# Fitting a nanobody to a charged helix and a strand edge on CutA1

How can one binder satisfy charged side chains, nonpolar patches and exposed backbone at once? That is the problem at this site on CutA1, a bacterial divalent ion tolerance protein. A helix mixes arginines with glutamates, so a charge that suits one residue may repel its neighbor. Beside it, a strand offers hydrophobic side chains and backbone hydrogen bonds that demand precise geometry.

Target sequence: MSMAFVYITTRDREEAARIARVLLQERLVACVNVLGEVDSYFSWQGQVQNEGEVVCFAKTRETLVPEVTETVQNIHSYSCPCVVALPIAGGNPEFLAWIEDSTRNPGPSQEPKEYL

Starting nanobody: EVQLVESGGGVVQPGGSLRLSCAASGFAISDHALYWYRQAAGIERELIASIASSGSTYYVKSVKGRFTISRDNSENTMYLQMNSLRAEDTGLYYCAKDTFDYSDYVTFFADFFDYWGQGTLVTVSS

A model of the two together, with the target as the first chain:
């Protein structure tokens, strides 16, 4: 079973907490670390912008990353939020097992009727 | 001392409406995120709505379009307007306050959140 870090940036710590609560309630992640504020630099409409953001990490199964991504998009105040995953190459096997035990198993796909 | 007191629960028929109140003391509600949770019998508490300190709102899918969270900062009170109530909305309703401190590194687990109220019971039955 492959595990992943999910890197998420939010407008502020309050938004990070609101996202964390939903992800944990849905058992889509095992935990969320809220690290702190960063200065973000990026290009927007041809200009370099600088804004404060909050960085957080979620730890989950690689197979849950699509659902984490969709869930964050539905909550997030940004129209195009940063929600990206990095695979966990290895680590403490007891911790990795705990991620698995703390997250839901991938369920059967909820498929639209018309594709059948 | 932080306290949250829910009120406004009662018995209503399906399709009816109720307005819940969450009276807060010990902090200004405008400075924190606030949350509504509900707990049906035999089920864990579930988040149903939140309001950010900015006033931005979030609703879970099962209540979106039927429930409205709001607040009155002068009364230090948060509200949940519940319309088009269904039998599955029956449960104990709690408000909760964000304990998050901007200066701290925080790890969220399922078990370690919030100041809670005592709850107010909503029963939807014919």
């Amino acid at each position: 079973m492959s595990m992943a870090f999910v890197y998420i940036t939010t407008r502020d710590r309050e938004e990070a907490a609101r996202i964390a609560r939903v992800l944990l309630q849905e058992r889509l992640v095992a935990c969320v670390n809220v690290l702190g504020e960063v200065d973000s630099y990026f290009s927007w409409q041809g200009q370099v912008q600088n804004e404060g953001e909050v960085v957080c990490f979620a730890k989950t199964r690689e197979t849950l990353v699509p659902e984490v991504t969709e869930t964050v998009q539905n909550i997030h105040s940004y129209s195009c939020p940063c929600v990206v995953a990095l695979p966990i190459a290895g680590g403490n096997p007891e911790f990795l097992a705990w991620i698995e035990d703390s997250t839901r198993n991938p369920g059967p796909s909820q498929e639209p009727k018309e594709y059948l | 001392e932080v306290q949250l007191v829910e009120s406004g629960g009662g018995v209503v028929q399906p399709g009816g409406s109720l307005r819940l109140s969450c009276a807060a003391s010990g902090f200004a509600i405008s400075d924190h995120a606030l949350y509504w949770y509900r707990q049906a019998a035999g089920i864990e508490r579930e988040l149903i709505a939140s309001i950010a300190s900015s006033g931005s709102t979030y609703y879970v899918k099962s209540v979106k379009g039927r429930f409205t969270i709001s607040r009155d900062n002068s009364e230090n009170t948060m509200y949940l307007q519940m319309n088009s109530l269904r039998a599955e909305d029956t449960g104990l309703y709690y408000c909760a306050k964000d304990t998050f401190d901007y200066s701290d590194y925080v790890t969220f687990f399922a078990d370690f959140f919030d100041y809670w109220g005592q709850g107010t019971l909503v029963t939807v039955s014919s």

All structures and outcomes here are computed predictions, not laboratory measurements. Numbering runs sequentially along each chain and follows no antibody scheme.

In the starting model, the binder's Ala33 and Ser53 hydrogen-bond to target Glu14, while its Tyr35, Asp98 and Asp114 surround target Arg21. The long CDR3 loop runs along the target strand. Each variant is built from and compared with the current lead, which at first is this starting nanobody.

## Variant 1: Tyr102Phe + Asp104Ser

What happens when CDR3 gives up a hydroxyl and a negative charge?

Result: The variant ranks far lower than the current lead. Binder Tyr102 originally rests against target Arg13 and shares a backbone hydrogen bond with it, while Asp104 only grazes target Arg13 and Val34. The variant has no reliable modelled position. Losing an acid near an arginine may matter, but the two substitutions cannot be judged separately.

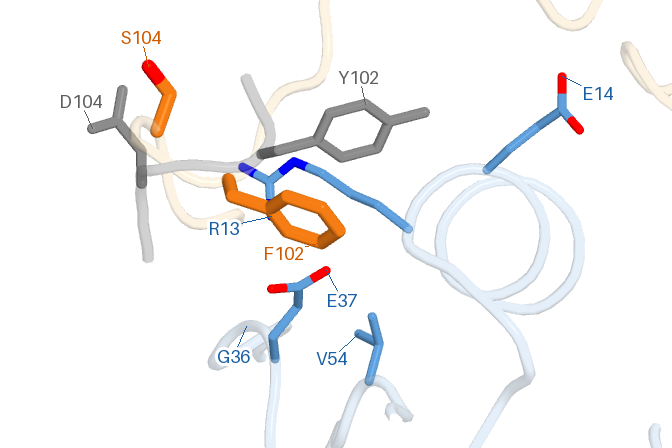
Tyr102Phe + Asp104Ser near target Arg13, Glu14 and Glu37, with old side chains in gray, new ones in orange and target residues in blue. Throughout, dashed lines are the polar contacts of just the one model drawn; the discussion ignores those that don't recur across predictions.

## Variant 2: Asp31Asn + Tyr105Lys

How does the binder fare with one acid fewer in CDR1 and a lysine in CDR3?

Result: The pair is predicted to destabilize the complex greatly. In the lead, binder Tyr105 hydrogen-bonds to target Asn33 and lies against both it and Leu35, whereas binder Asp31 hardly reaches target Glu14. Lysine may be a poor partner for leucine, though the new contacts are too uncertain to confirm this.

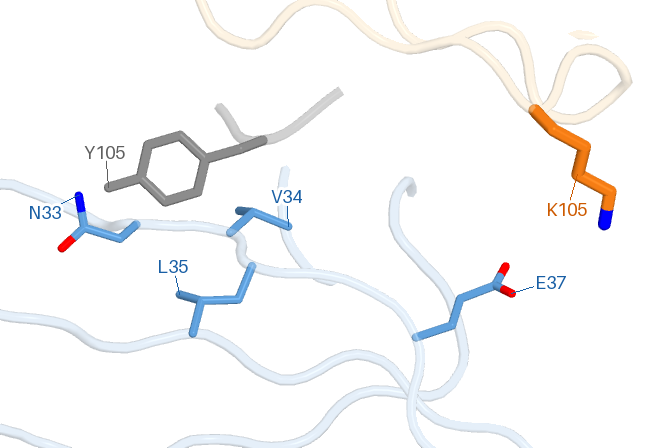
Tyr105Lys laid onto the earlier design's pose, with target Asn33, Val34, Leu35 and Glu37.

## Variant 3: Ala52Arg + Asp104Ser

What does an arginine in CDR2 do, together with a serine in CDR3?

Result: This design scores far below the lead. Binder Ala52 sits at the fringe of target Glu14 and Arg18, and binder Asp104 is similarly peripheral. No dependable pose emerges afterward. Arginine could be repelled by Arg18, but Asp104Ser also appears in variant 1 and may contribute to both losses.

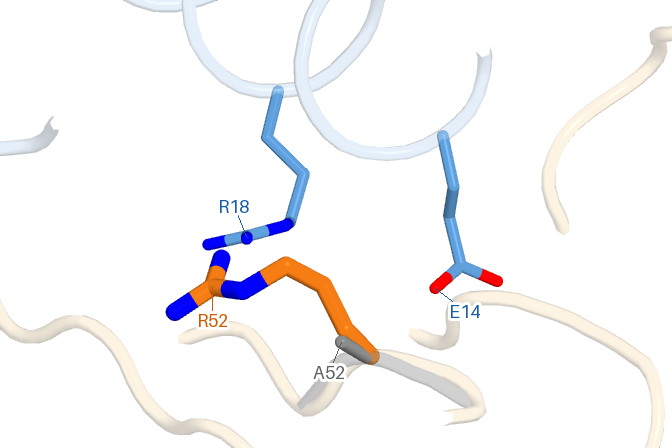
Ala52Arg laid onto the earlier design's pose, beside target Glu14 and Arg18.

## Variant 4: Tyr35Glu

Is glutamate a better partner than tyrosine for target Arg21?

Result: Predicted affinity is lower. Binder Tyr35 offers Arg21 both a hydrogen bond and a ring to lie against. Glutamate could in principle form a salt bridge, but the variant cannot be placed with confidence. With binder Asp98 and Asp114 already paired to that arginine, the ring is probably worth more than another acid.

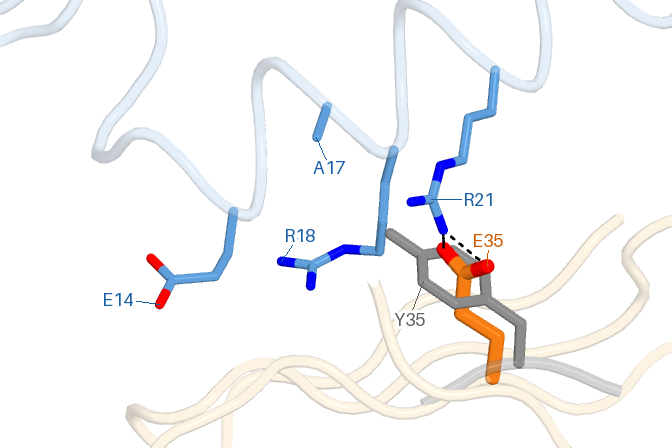
Tyr35Glu with target Glu14, Ala17, Arg18 and Arg21.

## Variant 5: Ser53Asn

Can an amide take over from a hydroxyl in CDR2?

Result: The substitution is predicted to be harmful. Binder Ser53 holds target Glu14 through both backbone and side-chain hydrogen bonds. Asparagine's contacts are unresolved, but its longer side chain may put the donor group in the wrong place.

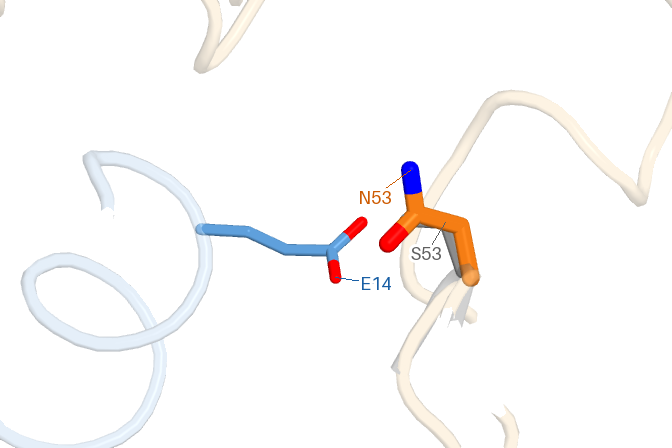
Ser53Asn laid onto the earlier design's pose, next to target Glu14.

## Variant 6: Val106Thr

Does it matter if a CDR3 valine keeps its shape but gains a hydroxyl?

Result: The variant ranks much lower. Binder Val106 pairs backbone to backbone with target Val34, a bond that threonine could also make, yet the binder no longer settles into a trustworthy pose. The contacts do not explain so large a loss.

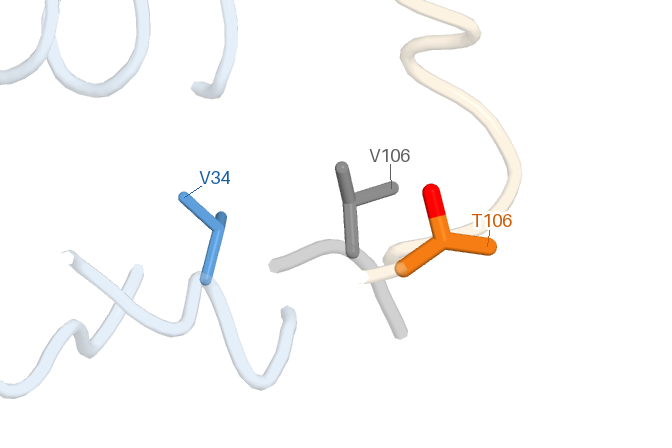
Val106Thr beside target Val34.

## Variant 7: Ser53Asp + Phe109Met

What follows from an acid in CDR2 and a flexible replacement for a CDR3 ring?

Result: The pair scores below the lead, which is still the starting nanobody. There, binder Ser53 bonds to target Glu14, and binder Phe109 leans on target Cys31 and Trp98. The new arrangement is uncertain. Aspartate may repel Glu14 and, like asparagine, be too large here, although methionine could share the blame.

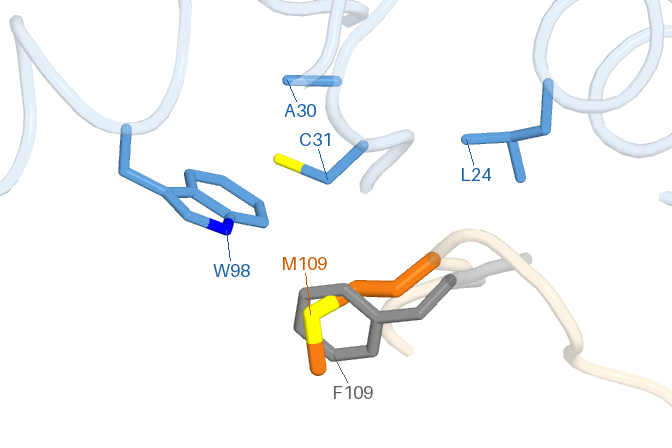
Phe109Met among target Leu24, Ala30, Cys31 and Trp98.

## Variant 8: Ala52Glu + Phe109Thr

How does glutamate at binder position 52 combine with a small side chain at 109?

Result: The variant ranks higher and becomes the current lead. Where alanine made only glancing contact, Glu52 forms a salt bridge with target Arg18 and lies against target Glu14 despite their like charges. Thr109 gives up the ring's packing and merely brushes target Leu24, Ala30, Cys31 and Trp98. Elsewhere, binder Val106 gains packing against target Val34.

The salt bridge is a plausible source of the gain and fits the poor showing of arginine at 52, but neither substitution is tested alone.

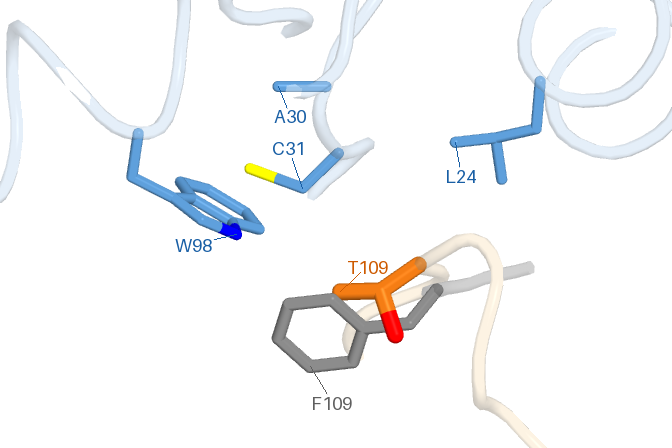
Phe109Thr among target Leu24, Ala30, Cys31 and Trp98.

## Variant 9: Val106Ile

What does one more carbon do at the strand edge?

Result: Predicted affinity is about the same, and the lead keeps valine. Ile106 preserves the backbone bond to target Val34 but loses the packing against it, and binder Tyr102 loses its contacts with target Arg13. Those contacts may therefore be dispensable in this setting.

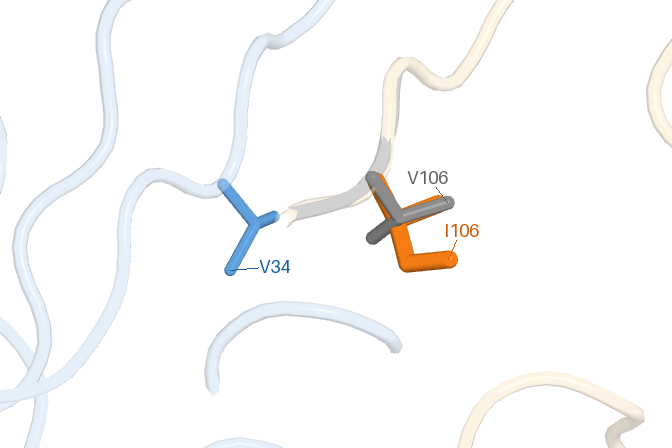
Val106Ile beside target Val34.

## Variant 10: Ala33Arg + Val106Met

How does the interface respond to longer side chains in both CDR1 and CDR3?

Result: Together they are predicted to be very harmful. In the lead, binder Ala33 fits against target Glu14, and binder Val106 bonds and packs with target Val34. The variant lacks a credible pose. Arginine would complement Glu14 in charge but may not fit the space of an alanine, and methionine's part is unknown.

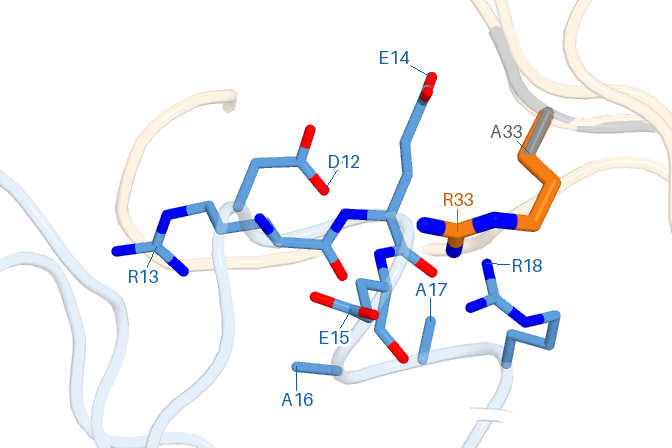
Ala33Arg laid onto the earlier design's pose, with target residues Asp12 through Arg18.

## Variant 11: Phe112Tyr

Does an added hydroxyl near target Arg21 change anything?

Result: The substitution is predicted to be harmless but brings no gain, so it is not kept. Either ring only skims Arg21, and the hydroxyl finds no target partner. A hydrogen bond from binder framework residue Tyr37 to Arg21 disappears at no evident cost.

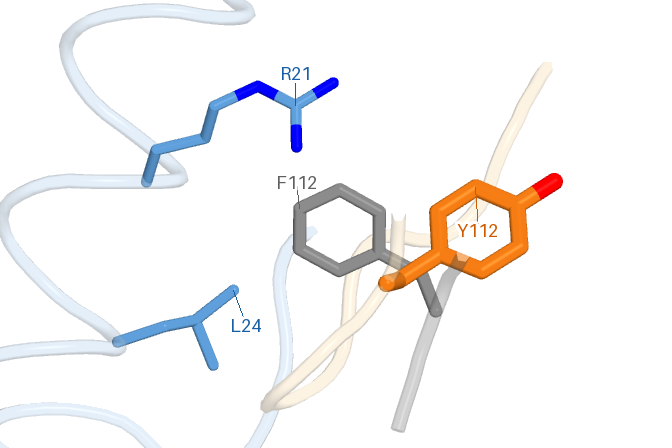
Phe112Tyr near target Arg21 and Leu24.

## Variant 12: Tyr58Asp

Does target Arg18 favor an acid or a ring at binder position 58?

Result: The aspartate variant scores far below the lead. Tyr58 lies against Arg18 in the current lead, and without it the binder's placement is unreliable. A short carboxylate probably cannot replace the ring's broad surface, echoing Tyr35Glu.

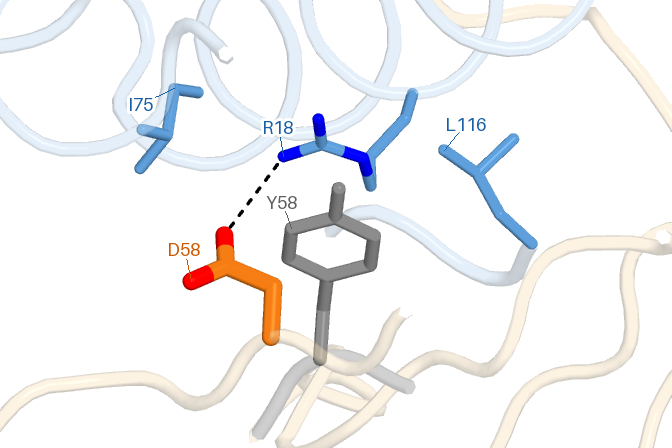
Tyr58Asp with target Arg18, Ile75 and Leu116.

## Variant 13: Ser56Tyr

What happens when a small CDR2 residue becomes aromatic?

Result: The substitution is predicted to stabilize the complex and joins the lead. Ser56 has no lasting contact with the target, whereas Tyr56 rests on target Arg18. Because this is a single change, it earns the credit. The likely reason is that arginine's long chain and flat, charged head both suit an aromatic neighbor.

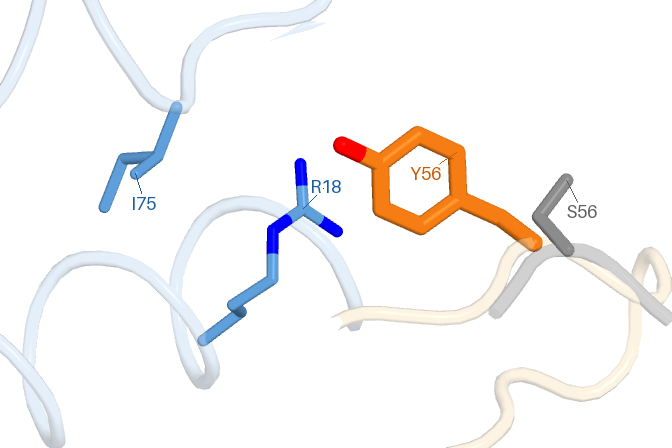
Ser56Tyr with target Arg18 and Ile75.

## Variant 14: Ser54Phe + Phe108Met

What is the effect of adding a ring to CDR2 while removing one from CDR3?

Result: This variant ranks lower. Binder position 54 stays marginal, lightly touching target Arg11 and Glu14 before, and Asp12 and Glu14 after. Binder Phe108 covers target Ala17, Ala20 and Val34, spanning helix and strand. Met108 keeps the backbone bond to target Val32 but packs only against the helix, at Ala20 and Arg21. Losing that span may explain the drop, though Phe54 could contribute.

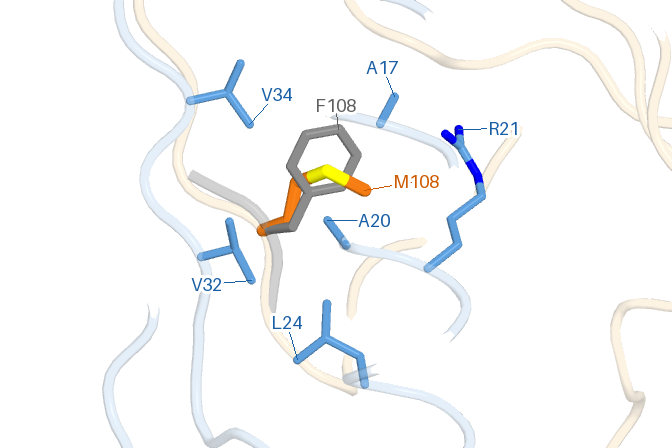
Phe108Met with target Ala17, Ala20, Arg21, Val32 and Val34.

## Variant 15: Phe108Tyr + Phe113Asp

How does CDR3 fare when one phenylalanine gains a hydroxyl and another becomes an acid?

Result: Predicted affinity is higher, and both substitutions are carried forward. Tyr108 retains the packing against target Ala17, Ala20 and Val34 and the backbone bond to Val32. Binder position 113 makes no consistent target contact in either form. These unchanged contacts neither explain the gain nor show which substitution supplies it.

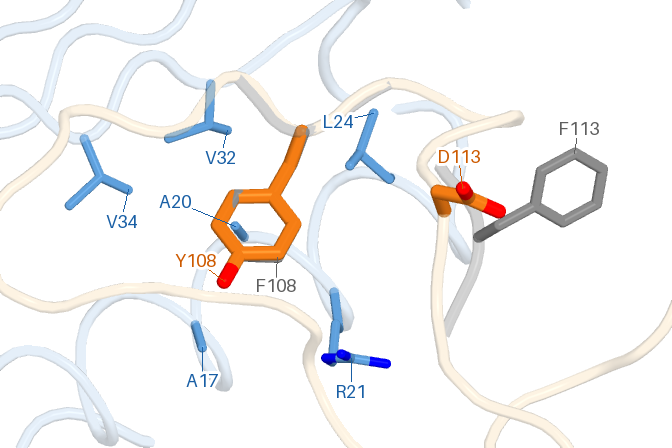
Phe108Tyr + Phe113Asp, shown with target Ala17, Ala20, Val32 and Val34.

## Variant 16: Glu52Asp + Thr109Ser

What if two binder side chains keep their functional groups but each lose a carbon?

Result: The pair is predicted to destabilize the complex. Glu52 packs against target Arg18 and forms a salt bridge with it. Asp52 pairs with target Arg11 instead, while remaining close to the like charge of Glu14. Thr109 sits against target Trp98 in the current lead, a contact that Ser109 loses. Reach appears to matter at one or both positions.

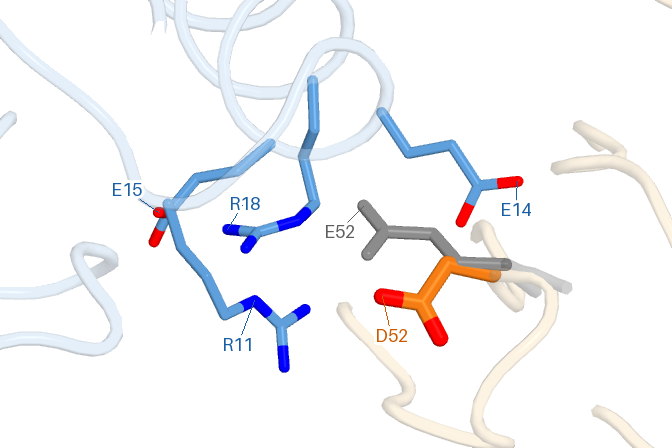
Glu52Asp with target Arg11, Glu14, Glu15 and Arg18.

## Variant 17: Tyr105Ser + Val106Thr

How do two small hydroxyl side chains perform along the target strand?

Result: The variant scores about level with the lead and is not adopted. Ser105 touches target Leu35 as tyrosine does, and Thr106 keeps the backbone bond to target Val34. Val106Thr alone is predicted to be very harmful in the starting nanobody, so its effect seems to depend on the surrounding sequence.

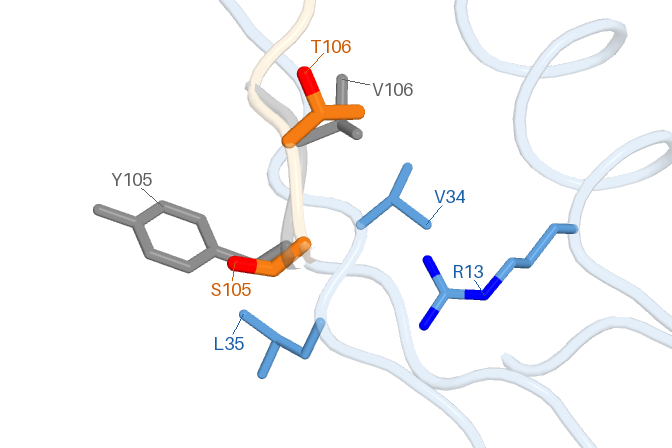
Tyr105Ser + Val106Thr with target Arg13, Val34 and Leu35.

## The final design

The best design is variant 15, which carries Ala52Glu + Ser56Tyr + Phe108Tyr + Phe109Thr + Phe113Asp. It ranks far higher than the starting nanobody, and its interface is modelled with confidence.

Final sequence: EVQLVESGGGVVQPGGSLRLSCAASGFAISDHALYWYRQAAGIERELIASIESSGYTYYVKSVKGRFTISRDNSENTMYLQMNSLRAEDTGLYYCAKDTFDYSDYVTYTADFDDYWGQGTLVTVSS

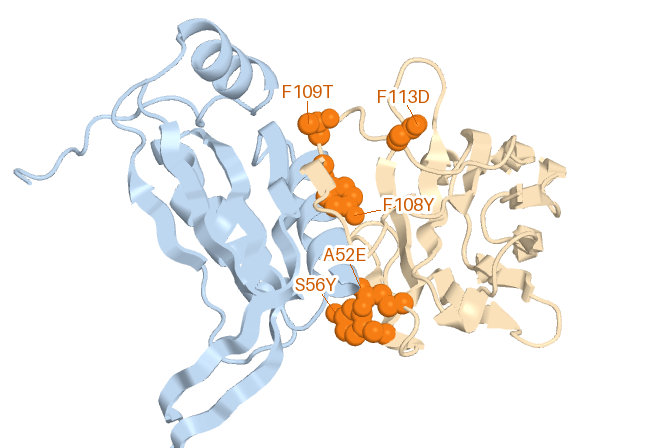
The whole final complex, with the target in pale blue, the binder in pale orange and side chains that differ from the start as orange spheres.

## What this target wants from a binder

The predictions favor surrounding target Arg18 and Arg21 with both acids and aromatic rings. Arg18 takes a salt bridge from binder Glu52 and packing from Tyr56 and Tyr58, the latter also reaching target Val22 and Ile75. Arg21 pairs with binder Asp98 and Asp114, hydrogen-bonds to Tyr35 and Tyr37, and lies against Phe112. Target Glu14 appears best served by small binder residues, alanine at 33 and serine at 53.

Along the strand, binder positions 106 and 108 make backbone bonds to target Val34 and Val32, and binder Thr107 hydrogen-bonds to target Asn33. The favored designs have an aromatic ring at 108 that bridges helix and strand. Valine is the dependable choice at 106, and threonine suffices at 109 in designs that carry Glu52.

The predictions argue against trading binder Tyr35 or Tyr58 for an acid merely because an arginine is nearby, and against enlarging Ser53. On the weaker evidence of paired substitutions, they also disfavor arginine at 33 or 52, a shorter acid at 52, lysine at 105 and methionine at 108. Overall, they favor keeping the rings that already flank the target's arginines and adding partners long enough to reach those same residues.